Student: The target is a bacterial ATP-grasp domain-containing protein.

Target sequence: MPVPAGWLARSPEAEIPDCIQYPVIVKPNREDASLGINAGSVIGDRNSLKKRIQSVIRRYDQPALVEAFIPHREFNAAVWENGRGPEVLAVQEIDFSSMPSGEPRICGYEAKWFEDHPLYRSTVPVCPAPLEPAVQRKIESISLEAFQALGCRDYARVDFRMDAEGKLYILEVNPNPDVSRNAGFARALGVAGIDYTDFWLALIRRALTRKETE

Starting nanobody, numbered sequentially along the chain: EVQLVESGGGLVQPGGSLRLSCAASGRLYSIEAMGWYRQAPGKGRELVAGILVSNGSTGYADSVKGRFTISRDNAKNTLYLQMNSLRPEDTAVYYCAFKDTGPEGGRYRGYLYWGQGTLVTVSS

Tutor: Every structure we discuss, and every gain, loss or tie, is computed rather than measured.

Student: The first round changes the binder's G to S at position 35 and S to P at position 57. G35 grazes target L208, and S57 rests on target W200. What happens?

Tutor: The variant is far inferior by the score, so the start remains our working design. No reliable binding mode is predicted. Proline may distort the CDR2 loop, but either mutation could be responsible.

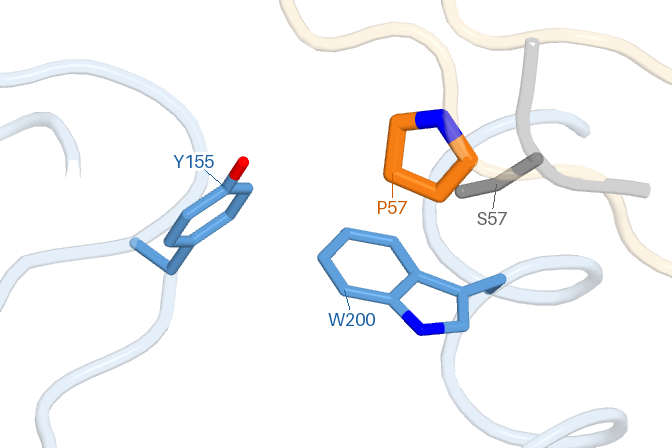
S to P at position 57 is shown near target Y155 and W200, with the old side chain gray, the new one orange and target residues blue. Dashes in these pictures mark polar contacts in a single prediction; some don't hold up in repeat predictions, and the text doesn't count them.

Student: What about F to E at position 98 and K to W at position 99, in CDR3? F98 skims target L208, while K99 lies against it and hydrogen bonds to the target backbone at A207 and R210.

Tutor: By the score, this pair is far inferior, and the binder cannot be placed with confidence. Tryptophan probably cannot reproduce lysine's bonds, and glutamate may also unsettle the loop's base.

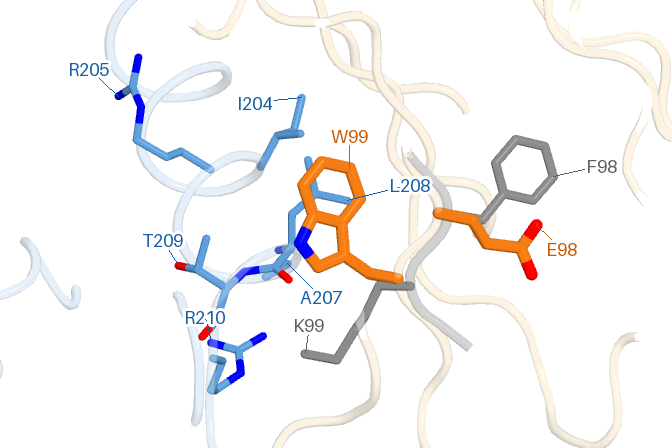
K to W at position 99 and F to E at position 98 are overlaid on the earlier pose, beside target A207, L208 and R210.

Student: Next come N to G at position 55 and S to T at position 57. N55 hydrogen bonds to target Y155, and S57 meets target W200.

Tutor: The result is far inferior by the score, with no trustworthy arrangement of the complex. Glycine removes a hydrogen-bonding side chain and branched threonine may crowd W200, though their effects cannot be separated.

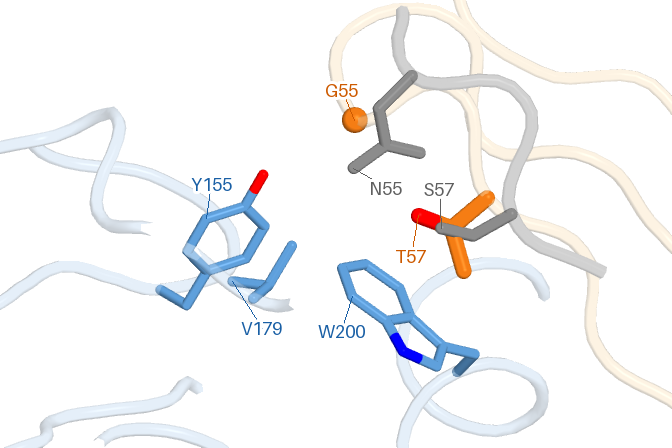
N to G at position 55 and S to T at position 57 appear with target Y155, V179 and W200.

Student: And S to G at position 57 with Y to R at position 108? S57 sits on target W200, and Y108 only brushes target E212.

Tutor: This one is superior by the score and becomes the working design. G57 lightly touches target W200 and I204, and binder N55 now leans on W200, while binder L112 loses its packing on target L208. R108 lies near the like charge of target R153, hardly an obvious benefit. Glycine may let CDR2 settle better, but neither mutation is tested alone.

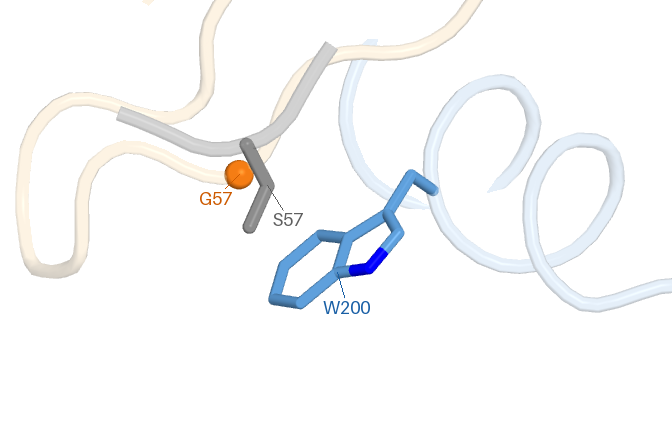
S to G at position 57 is shown beside target W200.

Student: How about N to S at position 55 and G to Y at position 59? N55 engages target Y155 and W200, and G59 skirts target T197, W200, L201 and I204.

Tutor: They are far inferior to the working design by the score, and no dependable complex emerges. Serine may be too short to reach Y155, and tyrosine may collide with the target helix.

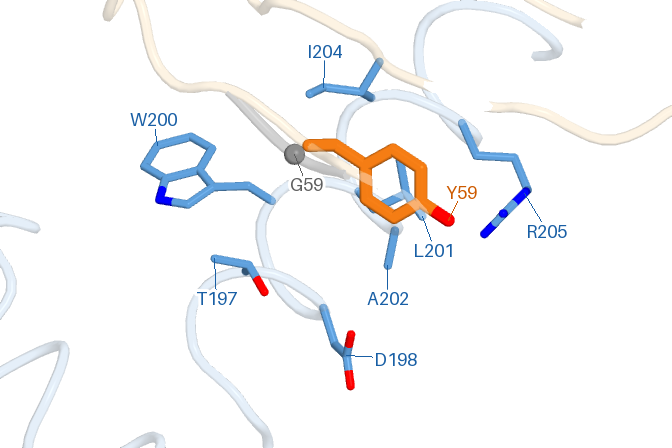
G to Y at position 59 is superimposed on the earlier pose, near target T197, W200, L201 and I204.

Student: What does T to A at position 58 do? T58 has only faint contact with target W200 and I204.

Tutor: The two designs are about level by the score, so threonine stays. Alanine grazes those same residues plus target T197, suggesting that the threonine side chain contributes little.

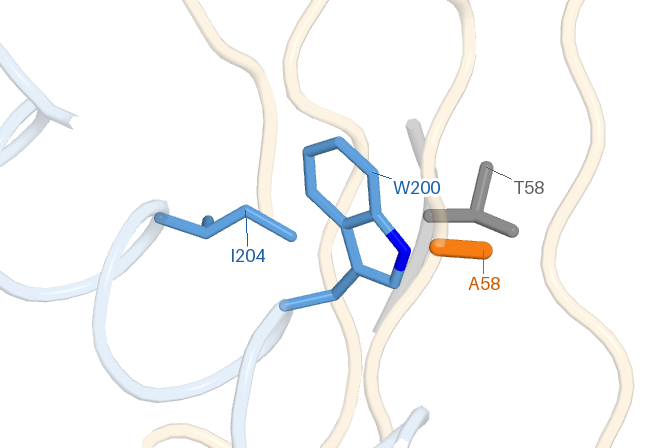
T to A at position 58 appears with target W200 and I204.

Student: Then there is K to Y at position 99, where lysine bonds to the backbone of target A207 and R210 and lies along L208.

Tutor: Tyrosine is far inferior by the score. It packs against target L208 and R210, but the backbone bonds vanish. New contacts from binder E32 to target R210 and binder R109 to target K211 do not compensate. Lysine's ammonium group likely suits the carbonyl oxygens exposed at the end of the target helix.

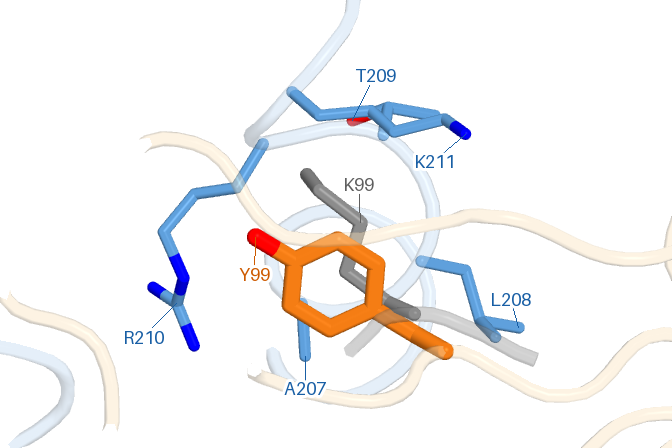
K to Y at position 99 is drawn with target A207 through K211.

Student: What of A to F at position 97? The alanine just reaches target L208.

Tutor: That mutation is inferior by the score. F97 presses on L208, but binder A33 and L47 stop doing so. Despite added contacts from binder E32 and N55, the large ring seems to disrupt a hydrophobic cluster that already fits.

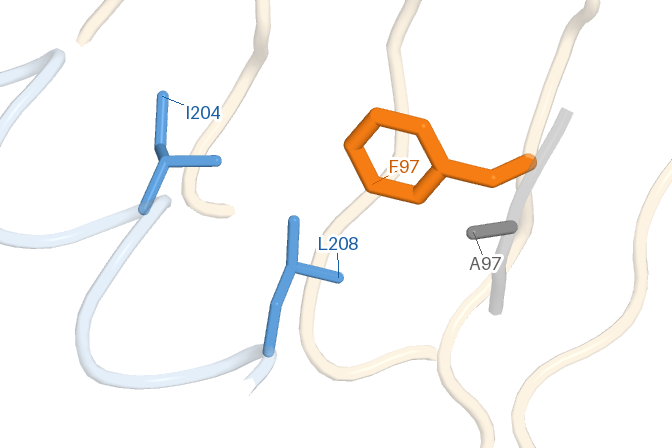
A to F at position 97 is shown near target I204 and L208.

Student: This round pairs G to Y at position 35 with T to K at position 58. G35 lightly touches target L208, as T58 does target W200 and I204.

Tutor: By the score the variant is far inferior, and its placement is uncertain. Tyrosine may fill the space that L208 needs, although lysine could contribute too.

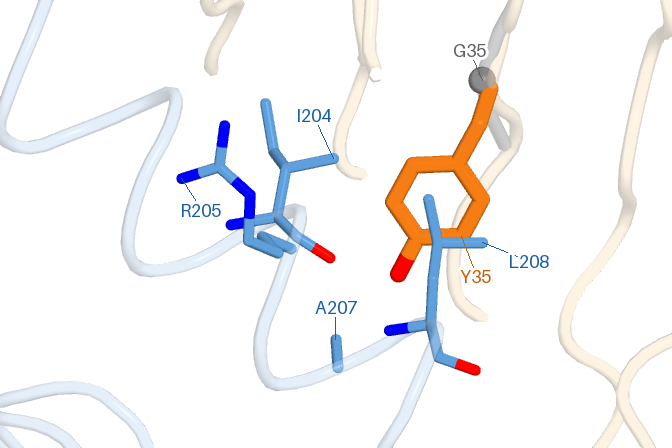
G to Y at position 35 is laid over the earlier pose, beside target I204, R205, A207 and L208.

Student: And R to K at position 109, where arginine has glancing contact with target E212?

Tutor: It is roughly a tie by the score, and arginine is kept. Lysine brushes E212 as well and preserves the charge, which may be why little changes.

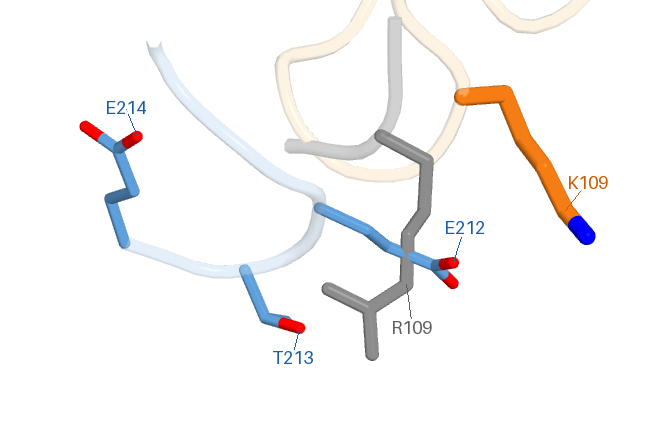
R to K at position 109 appears with target E212, T213 and E214.

Student: Next are M to V at position 34 and S to A at position 54. M34 skims target I204 and L208, and S54 has no consistent target contact.

Tutor: Together they are superior by the score, and both enter the working design. Their own contacts are unchanged, while binder N55 gains packing against target Y155. A subtle loop adjustment is possible, but the contacts do not reveal which mutation helps.

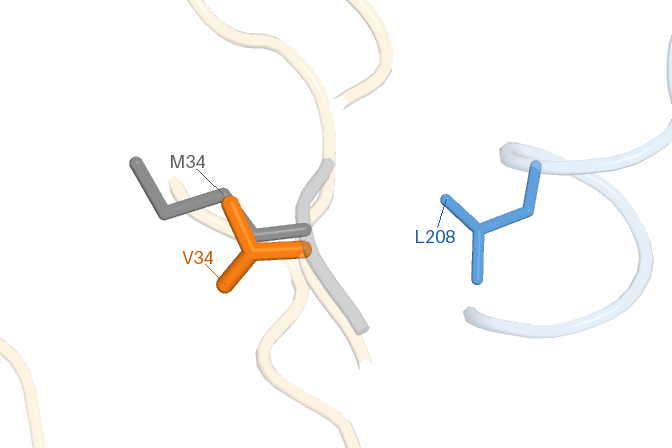
M to V at position 34 is shown with target L208.

Student: What about N to R at position 55? The asparagine hydrogen bonds to target Y155 and rests against both Y155 and W200.

Tutor: Arginine is superior by the score and is carried forward. It gives up the Y155 hydrogen bond but still lies against both rings. It adds a salt bridge to target D154 and hydrogen bonds to target N176 and the backbone of R153 and P175. Binder E32 also gains contacts with target A207 and R210. Arginine's length probably lets it cross the aromatic patch and deliver its charged tip to the polar loops.

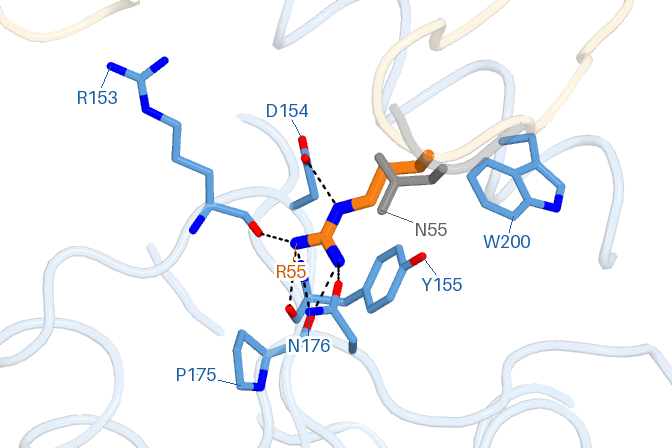
N to R at position 55 is drawn among target R153, D154, Y155, P175, N176 and W200.

Student: Now take R to H at position 55 and R to M at position 108. R55 holds that network, while R108 grazes target E212 and T213.

Tutor: This combination is inferior by the score. H55 meets both target rings and bonds to Y155, but loses the other polar links, and M108 only brushes E212. Histidine's shorter reach is the likelier cause, though it is not isolated.

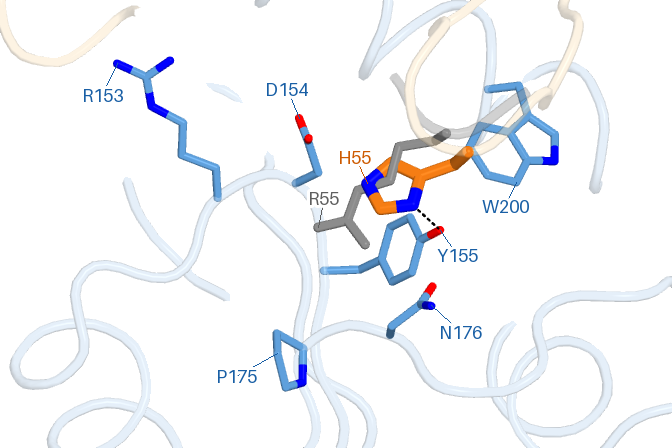
R to H at position 55 appears among target R153, D154, Y155, P175, N176 and W200.

Student: How do L to I at position 52 and K to L at position 99 fare? L52 sits against target W200 and L203, and K99 engages target A207, L208 and R210.

Tutor: They are far inferior by the score. I52 keeps its neighbors and adds target I204, while L99 merely packs against A207. Leucine's side chain cannot hydrogen bond, so the loss plausibly echoes that seen with tyrosine at position 99.

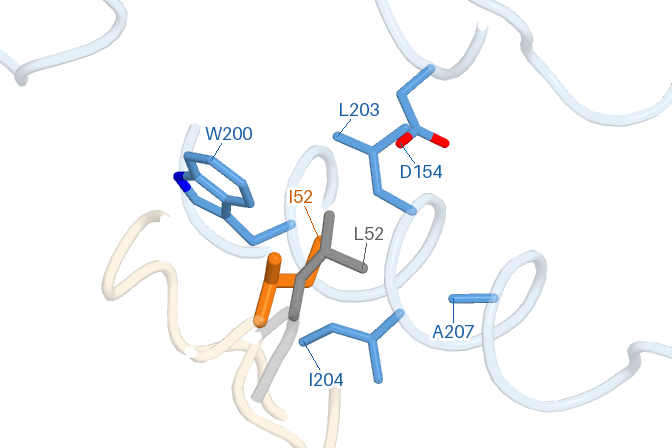
L to I at position 52 is shown with target W200, L203, I204 and A207.

Student: What follows from R to G at position 109? Here the arginine only skims target E214.

Tutor: The variant is comparable by the score, so the working design stands. G109 lightly touches target R210 and E212. Binder E32 loses its contacts with target A207 and R210, suggesting that neither those nor the R109 side chain is essential.

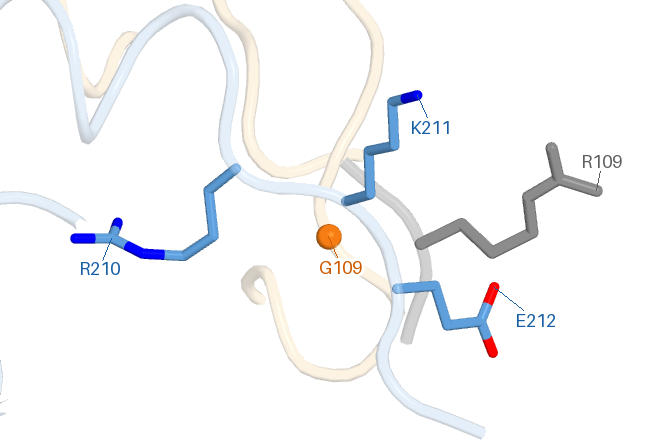
R to G at position 109 is shown near target R210, K211 and E212, with the old binder overlaid on the new pose.

Student: And L to I at position 52 alone, replacing the leucine against target W200 and L203?

Tutor: By the score, isoleucine is inferior. It adds packing on target I204, and binder R55 gains a bond to target Y155, while binder E32 loses its packing on target A207. These contacts do not clearly explain the drop, though branching nearer the backbone may fit less well. The larger loss in the paired round points to an additional cost from replacing K99.

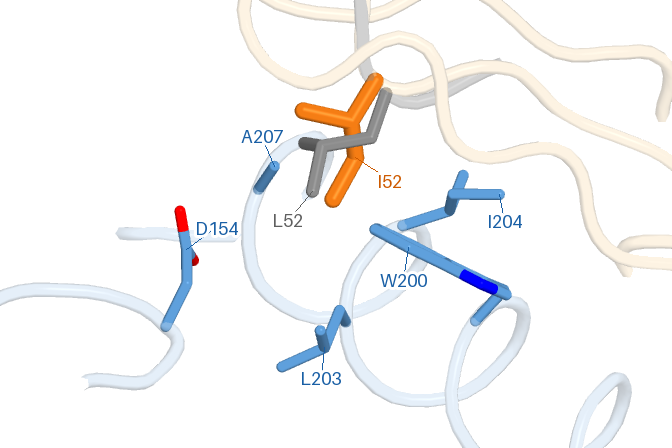
L to I at position 52 appears beside target D154, W200, L203 and I204.

Student: What about G to P at position 50, where glycine just touches target I204?

Tutor: Proline is far inferior by the score, with no convincing binding mode. Its ring may strain the strand leading into CDR2 or crowd the target helix.

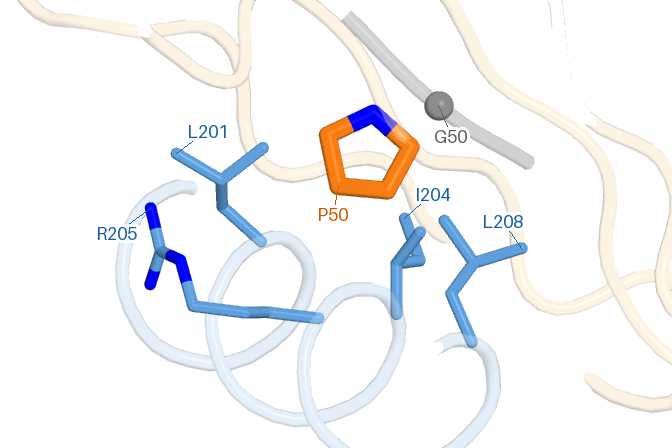
G to P at position 50 is superimposed on the earlier pose, near target L201, I204, R205 and L208.

Student: Consider G to P at position 35 with L to Y at position 112. G35 grazes target L208, and in the working design L112 rests on it.

Tutor: The pair is inferior by the score. Both new residues pack against L208, and Y112 bonds to its backbone. Binder Y60 gains contact with target T197, but binder K65 loses its bond there, and binder Y37 its packing on L208. As at position 97, extra bulk may displace existing contacts, though neither mutation can be singled out.

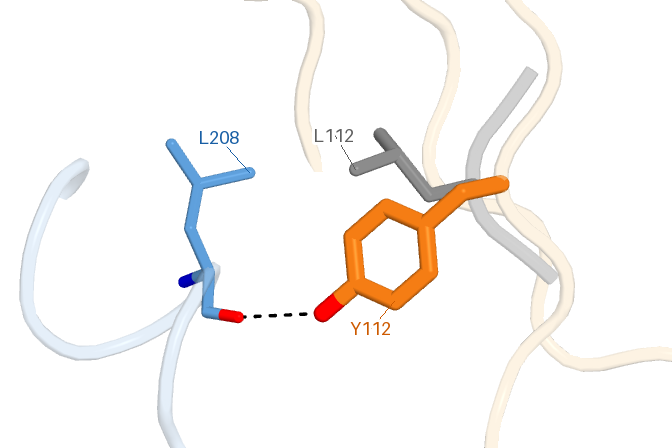
L to Y at position 112 is drawn beside target L208, with the old binder laid over the new pose.

Student: Which design is best overall?

Tutor: It is the working design, carrying M to V at position 34, S to A at position 54, N to R at position 55, S to G at position 57 and Y to R at position 108. It is far superior to the start by the score, and its interface is predicted with moderate confidence.

Final sequence: EVQLVESGGGLVQPGGSLRLSCAASGRLYSIEAVGWYRQAPGKGRELVAGILVARGGTGYADSVKGRFTISRDNAKNTLYLQMNSLRPEDTAVYYCAFKDTGPEGGRRRGYLYWGQGTLVTVSS

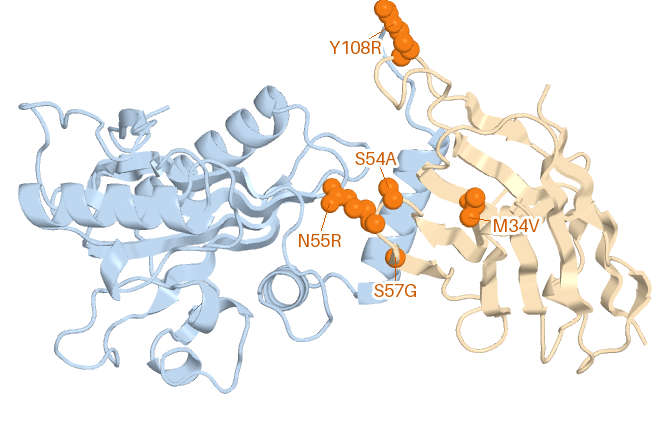
The whole final complex shows the target in pale blue and the binder in pale orange, with side chains that differ from the start as orange spheres.

Student: So what does this target want from a binder?

Tutor: The predictions favor a hydrophobic surface along the target helix, with binder A33, Y37, L47 and L112 around target L208, and leucine at binder position 52 against target W200 and L203. Charged residues surround it. They favor lysine at position 99 for the backbone at the helix end, and arginine at position 55 to reach across the aromatic patch to target D154. Binder E32 pairs with target R153 and R210, and binder K65 with target D195 and D198, though neither is mutated here.

They also favor glycine at binder positions 35, 50, 57 and 59, mostly on evidence from paired mutations, while positions 58 and 109 tolerate some change. The things to avoid appear to be proline in CDR2, extra bulk around target L208, and trading the polar tips of binder K99 or R55 for side chains that cannot make the same bonds.